# Mutations in a minibinder against a Microbacterium helix-turn-helix protein

The target was a helix-turn-helix domain-containing protein from an unclassified Microbacterium.

Target sequence: MPSRVLALVAEQLRAFRNAGGFSQEEMAEKIDCSIPTYRCLEQATPDPTHIPDPKLSTLMRVLHTLDLDEALLDALKGIDSTERPLDGEAG

Starting binder sequence: SLSLREQLKKLHASFILKNASGKESTLEEKLNYLESLKEIVKENLPEEKAKEIIKEIDKMMERLKAGMPLSSEDYVKIHQKIRKAAQ

Modelled complex:
């Protein structure tokens, strides 16, 4: 899992939460994950001491909440030489 | 609406991932994105709501033309405003 992708997601999570005025608990509810899991995802940086390792299902729910799920699939197709598609098909 | 939400989702996600993923978005690309948002807003929202949102988008475009950057929060904020107005 590239740390840059997780850092982008973290930045978008922070931006989304701040723009909407949500608590971390409310964000965890929107995503359907635990509060500790949410905090870990929100704190990711491009060069972290620890790299988050979320389940694929959690990451997909995060992307759906952020309206980013289709664009991530498109971006992965566009850079296919660097990473394999998650399931190899567009939804 | 389904059409408005789908248009917003595709435009927003494509731009945010490109712009924030380390790829360089040119000034032209950023302005084209904001112009596309204005078109979606004009086509899908009541004139009163559309006018307010368009005015905010125009201010964002002026910041970019002046060489000032927009943050991820700025783009998320306008996206959320459009989504809220569509409900």
């Amino acid at each position: 899992m590239p740390s840059r992708v997780l850092a982008l997601v973290a930045e978008q999570l922070r931006a989304f939460r701040n723009a909407g005025g949500f608590s971390q608990e409310e964000m965890a509810e929107k995503i359907d994950c635990s509060i500790p899991t949410y905090r870990c995802l929100e704190q990711a940086t491009p060069d972290p001491t620890h790299i988050p390792d979320p389940k694929l299902s959690t990451l997909m729910r995060v992307l759906h909440t952020l309206d980013l799920d289709e664009a991530l699939l498109d971006a992965l197709k566009g850079i296919d030489s660097t990473e394999r598609p998650l399931d190899g098909e567009a939804g | 609406s389904l059409s408005l939400r789908e248009q917003l989702k595709k435009l927003h996600a494509s731009f945010i991932l490109k712009n924030a993923s380390g790829k360089e978005s040119t000034l032209e690309e950023k302005l084209n994105y904001l112009e596309s948002l204005k078109e979606i807003v004009k086509e899908n929202l009541p004139e009163e709501k559309a006018k307010e949102i368009i005015k905010e988008i125009d201010k964002m475009m002026e910041r970019l033309k002046a060489g000032m950057p927009l943050s991820s929060e700025d783009y998320v904020k306008i996206h959320q405003k459009i989504r809220k107005a569509a409900q």

Each effect described here was computed from a predicted structure, and nothing was measured.

Trial 1. Binder Ala13 was mutated to Lys, Leu27 to Ala and Lys77 to Ala. Ala13, in helix 1, had rested on target Ala71, and Lys77, in helix 4, on target Ala19, while Leu27, in helix 2, had no lasting target contact. The variant ranked lower than the start and was dropped. It could not be placed reliably on the target, which left the cause open.

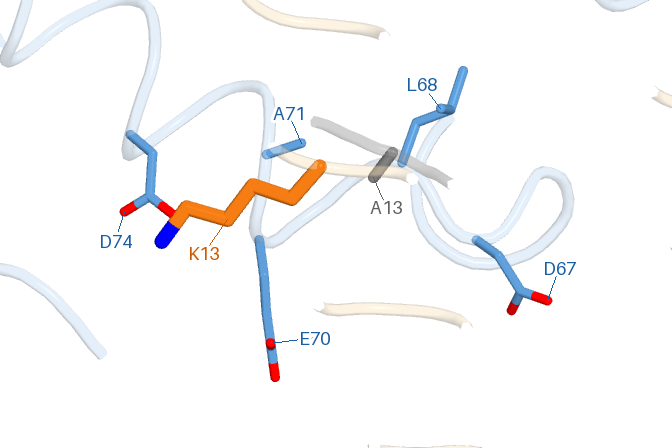
Ala13 to Lys, overlaid on the earlier pose, with the old side chain gray, the new one orange and target residues, including Leu68 and Ala71, blue. The close-ups each come from a single predicted structure, whose polar contacts are dashed; some don't hold up in repeat predictions, and the text doesn't count them.

Trial 2. Ala13 to Lys was paired with Leu17 to Trp, a turn further along helix 1. Both original residues had touched target Ala71, and Leu17 also met target Leu72. Computed binding went down, so the starting design stayed. No dependable pose emerged, though either larger side chain may have crowded this nonpolar patch.

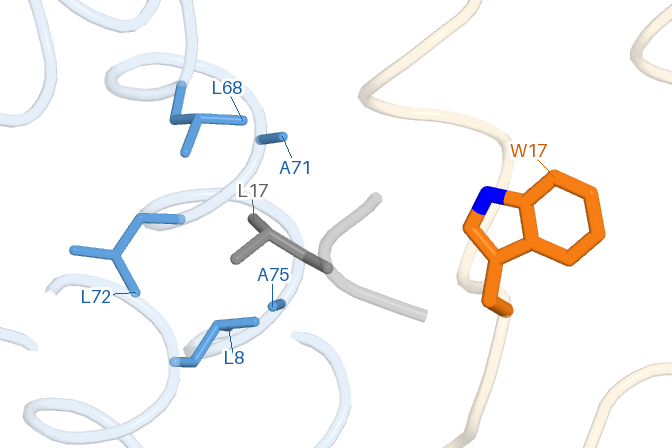
Leu17 to Trp, overlaid on the earlier pose near target Ala71, Leu72 and Ala75.

Trial 3. The mutations were Lys9 to His, Ser14 to Glu and Lys77 to Met. In helix 1, Lys9 had lain against target Asp67 and formed a salt bridge with target Asp69, whereas Ser14 had no regular partner. Lys77 had touched target Ala19. This set scored far below the start and was discarded. Its placement was uncertain, but making the binder more negative may have suited the target's acidic loop poorly.

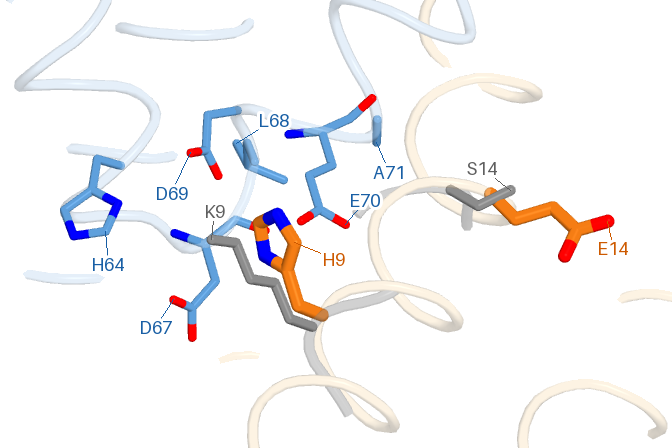
Lys9 to His and Ser14 to Glu, overlaid on the earlier pose near target Asp67, Asp69 and Glu70.

Trial 4. Lys10 to Glu and Ala13 to Lys in helix 1 accompanied Val76 to Phe in helix 4. Lys10 had grazed target Glu70, Ala13 had met target Ala71, and Val76 had sat against target Ala15 and Phe16. The combination was predicted to impair binding and was not kept. The pose was unresolved. Every variant carrying Lys13 had now lost ground, which cast suspicion on it without isolating it.

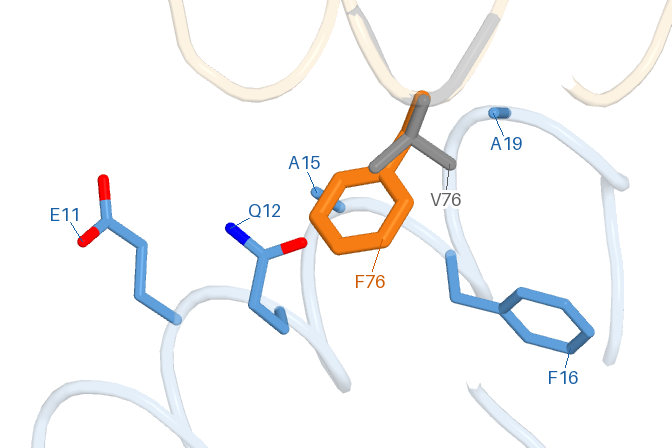
Val76 to Phe, overlaid on the earlier pose near target Ala15 and Phe16.

Trial 5. Lys9 to His came with Lys77 to Tyr, replacing the lysines that had touched target Asp67 and Asp69, and target Ala19, respectively. The pair was computed to be unfavorable, and the start remained the best design so far. Losing positive charge was a possible cause, but there was no trustworthy pose to check it against.

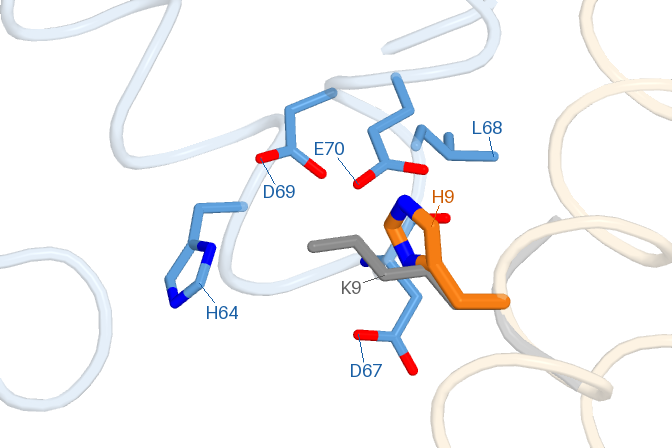
Lys9 to His, overlaid on the earlier pose near target Asp67 and Asp69.

Trial 6. Helix 4 received Glu73 to Leu and Gln80 to Ile. Glu73 had leaned on target Ala15 and Asn18, and Gln80 on target Phe16. Computed binding went down sharply, and both mutations were dropped. The complex had no well-defined arrangement to explain why hydrophobic replacements fared badly on this partly nonpolar surface.

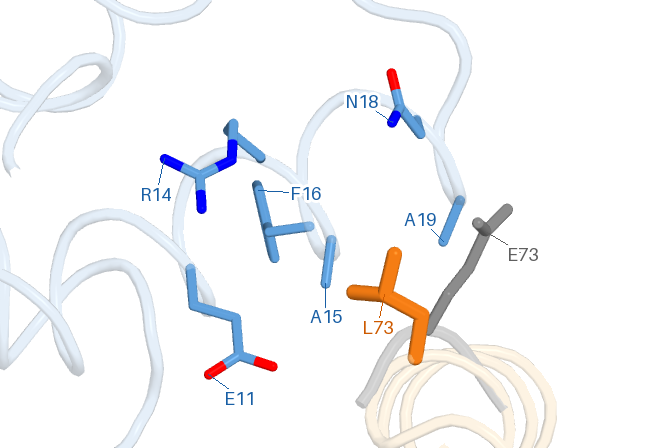
Glu73 to Leu, overlaid on the earlier pose near target Ala15 and Asn18.

Trial 7. The binder took Lys9 to Asp, His12 to Tyr and Lys77 to Arg. Lys9 had bridged to target Asp69, His12 in helix 1 had rested on target Leu68, and Lys77 on target Ala19. The variant ranked far higher and became the best design so far. Tyr12 kept the Leu68 contact and added a hydrogen bond to target Gln12, while Arg77 only brushed target Ala19. Asp9 lay close to the like charges of target Asp67 and Glu70. Binder Gln80 gained a hydrogen bond to Asp67, and binder Arg5 lost its salt bridge to it. Tyrosine, with a ring for packing and a hydroxyl reaching beyond histidine, seemed the likeliest contributor, although it was not tested alone.

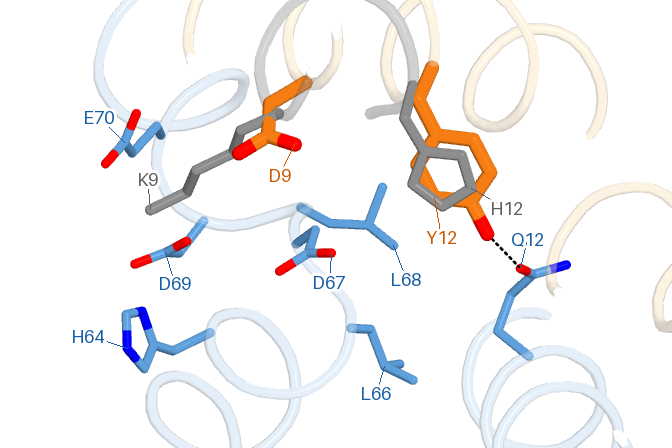
Lys9 to Asp and His12 to Tyr, with target Gln12, Asp67, Leu68 and Glu70.

Trial 8. Lys10 to Gly and Ser21 to Asn altered helix 1 residues that had only grazed target Asp74 and Arg4, respectively. The result scored far below the trial 7 design and was set aside. It gave no reliable pose, and such faint contacts hardly explained the loss. Glycine may have destabilized the helix.

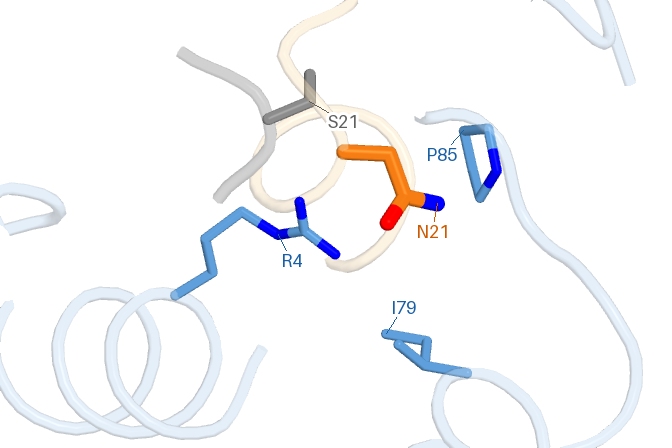
Ser21 to Asn, with target Arg4, Ile79 and Pro85.

Trial 9. Asn19 to Glu in helix 1 was combined with His79 to Lys in helix 4. Asn19 had brushed target Leu8, and His79 had hydrogen-bonded to target Asp67. The pair was predicted to improve binding and was carried forward. Glu19 made no persistent contact, and Lys79 only skimmed target Leu66 and Asp67. Elsewhere, binder Tyr12, Ala13 and Leu17 gained packing against target Gln12, Leu72 and Ala75, respectively, while binder Gln80 left target Phe16. Closer seating of helix 1, or a positive charge near Asp67, may have accounted for the gain.

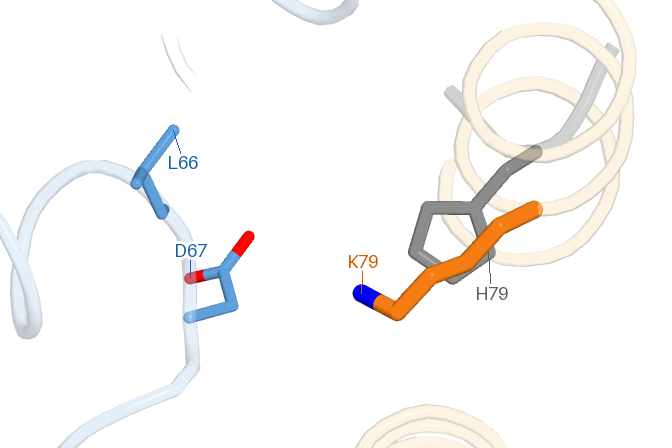
His79 to Lys, with target Leu66 and Asp67.

Trial 10. Ala13 to Thr was made alongside Arg77 to Lys, which restored the starting residue. Ala13 had touched target Ala71 and Leu72, and Arg77 target Ala19. Computed binding went up, giving a new best design so far. Thr13 lay against target Asp69 and Leu72 and hydrogen-bonded to the Asp69 backbone. Binder Lys10 gained a salt bridge to Asp69, and Lys77 kept the Ala19 contact. Threonine, small and offering both a hydroxyl and a methyl, probably suited this boundary between loop and nonpolar helix.

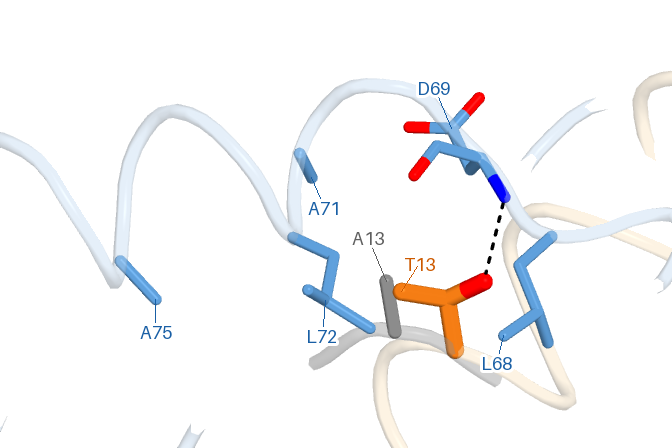
Ala13 to Thr, with target Asp69, Ala71 and Leu72.

Trial 11. The mutations were Ala20 to Gln in helix 1 and Ser72 to Leu in helix 4. Ala20 had lightly touched target Met1, Arg4, Val5 and Leu8, and Ser72 had hydrogen-bonded to target Glu11. The variant ranked far lower and was dropped. Gln20 met target Leu8, and the new leucine lay across target Glu11, Gln12 and Ala15 without the hydrogen bond. Binder Lys10 lost its salt bridge, and binder Ile16 left target Leu68. The added packing apparently did not repay these losses.

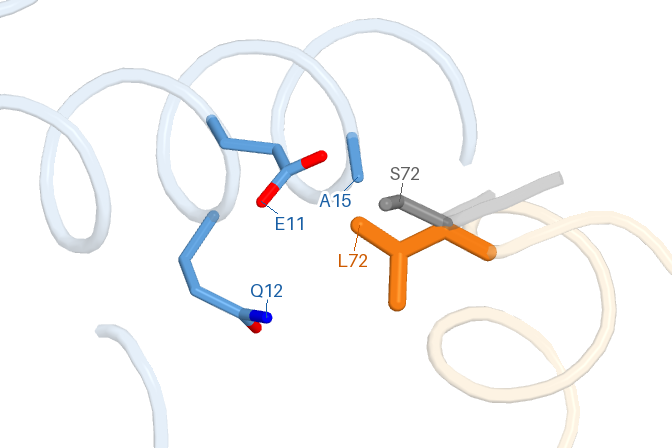
Ser72 to Leu, with target Glu11, Gln12 and Ala15.

Trial 12. Ala20 to Asp was tried with Lys77 to Met. Ala20 had skimmed the target's N-terminal residues, and Lys77 had rested on target Ala19. The pair was computed to be strongly unfavorable and was not kept. Asp20 only grazed target Arg4 and Leu8, and Met77 still met Ala19, but the bridge from binder Lys10 to target Asp69 disappeared again. That indirect loss may have contributed.

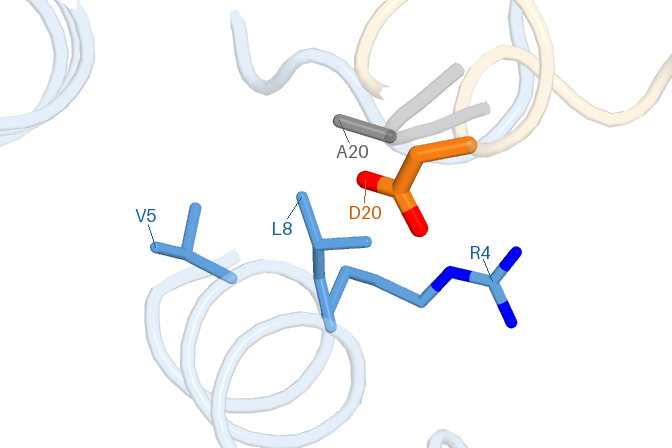
Ala20 to Asp, with target Arg4, Val5 and Leu8.

Trial 13. Ala20 to Ile, Gly22 to Leu and Lys77 to Ile were made together. Ala20 and the loop residue Gly22 had both brushed target Arg4, and Lys77 had touched target Ala19. Computed binding fell steeply, leaving the trial 10 design in place. The binder's position was uncertain. Every larger residue tried at position 20 had now accompanied a large loss, perhaps reflecting limited room, though the loop may also have needed glycine's flexibility.

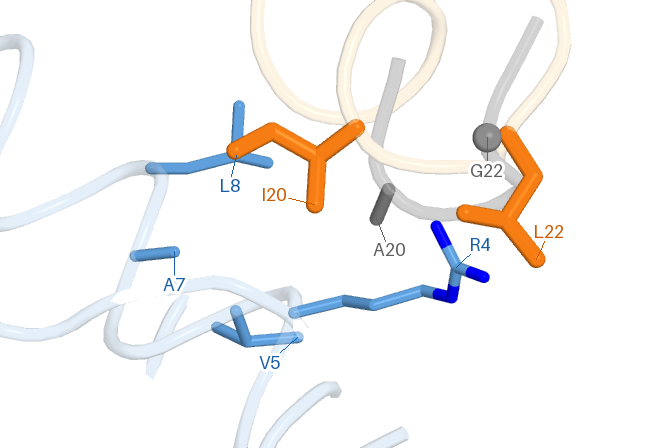
Ala20 to Ile and Gly22 to Leu, overlaid on the earlier pose near target Arg4, Val5 and Leu8.

Trial 14. Lys10 to Glu and Lys77 to Ala replaced the salt-bridge partner of target Asp69 and the side chain resting on target Ala19. The variant scored far below the best design so far and was discarded. Glu10 put a negative charge beside Asp69, and Ala77 made no stable contact. Exchanging attraction for repulsion was a likely cause, possibly compounded by the lost packing.

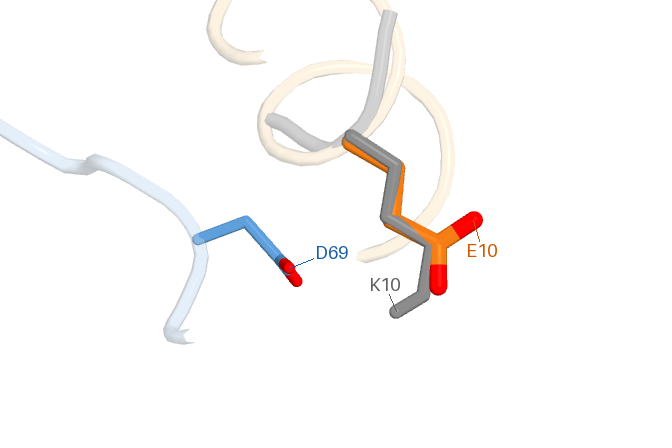
Lys10 to Glu, with target Asp69.

Trial 15. Helix 4 took Lys79 to Ala and Arg83 to Asn. In the best design so far, Lys79 had hydrogen-bonded to the backbone of target Asp67, and Arg83 had formed a salt bridge with its side chain. The mutations were predicted to impair binding greatly and were dropped. No credible pose resulted, but the shorter, neutral residues presumably could not hold Asp67 in the same way.

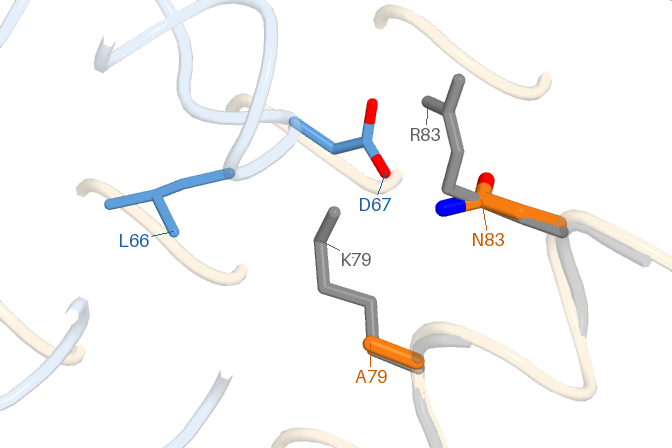
Lys79 to Ala and Arg83 to Asn, overlaid on the earlier pose near target Leu66 and Asp67.

Trial 16. Lys10 to Glu was paired with Glu73 to Asp. Lys10 had bridged to target Asp69, and Glu73 had lain against target Ala15 and Asn18. The variant ranked far lower and was not kept. Glu10 touched Asp69 without a salt bridge, and the shorter Asp73 only skimmed target Arg14, Ala15, Asn18 and Ala19. Both the lost charge pair and the reduced reach may have mattered.

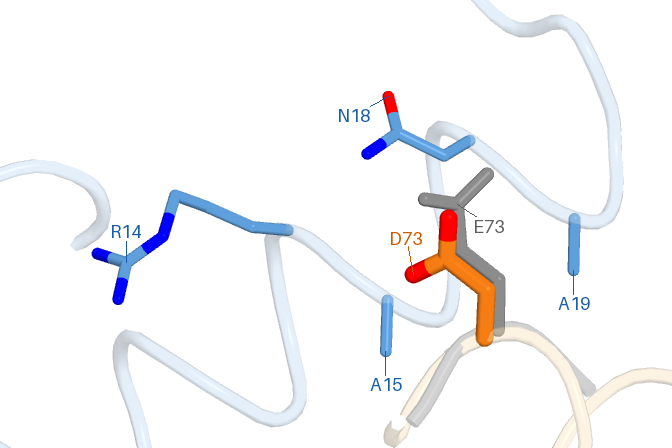
Glu73 to Asp, with target Arg14, Ala15, Asn18 and Ala19.

The best design overall came from trial 10. It ranked far higher than the start, with a confidently predicted interface, and carried Lys9 to Asp, His12 to Tyr, Ala13 to Thr, Asn19 to Glu and His79 to Lys.

Final binder sequence: SLSLREQLDKLYTSFILKEASGKESTLEEKLNYLESLKEIVKENLPEEKAKEIIKEIDKMMERLKAGMPLSSEDYVKIKQKIRKAAQ

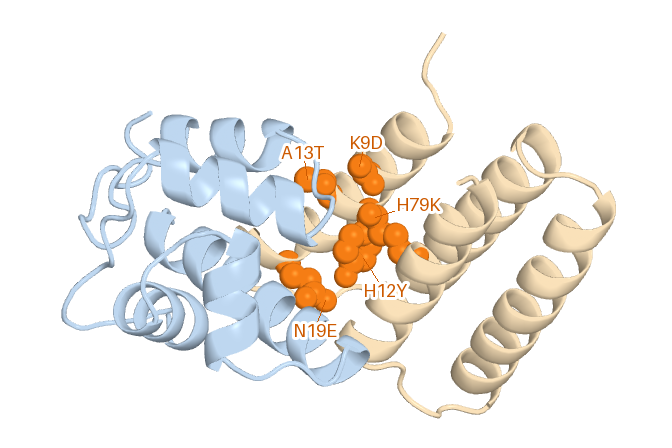
The final complex, with the target pale blue, the binder pale orange and the side chains that differ from the start as orange spheres.

The predictions favored a binder that held the target's acidic loop from two helices, with basic side chains at binder position 10 for target Asp69 and at 79 and 83 for target Asp67. On helix 1 they favored residues that both packed and hydrogen-bonded: Tyr12 against target Gln12 and Leu68, and a small Thr13 against target Asp69 and Leu72. Binder Ile16, Leu17 and Val76 supplied aliphatic packing on target Leu68, Leu72 and Phe16, respectively. Helix 4 did best with Ser72 hydrogen-bonding to target Glu11, Glu73 reaching target Ala15 and Asn18, and a long basic residue at 77 over target Ala19. Binder Asp9 and Glu19 arrived in favorable combinations but sat near like charges, so their own value remained unclear.

The predictions disfavored variants with Glu or Gly at binder position 10, Lys at 13, residues larger than Ala at 20, Leu at 72 or 73, an uncharged residue at 77, or short neutral residues at both 79 and 83. Because no mutation was tried alone, each of these preferences was an inference from combinations.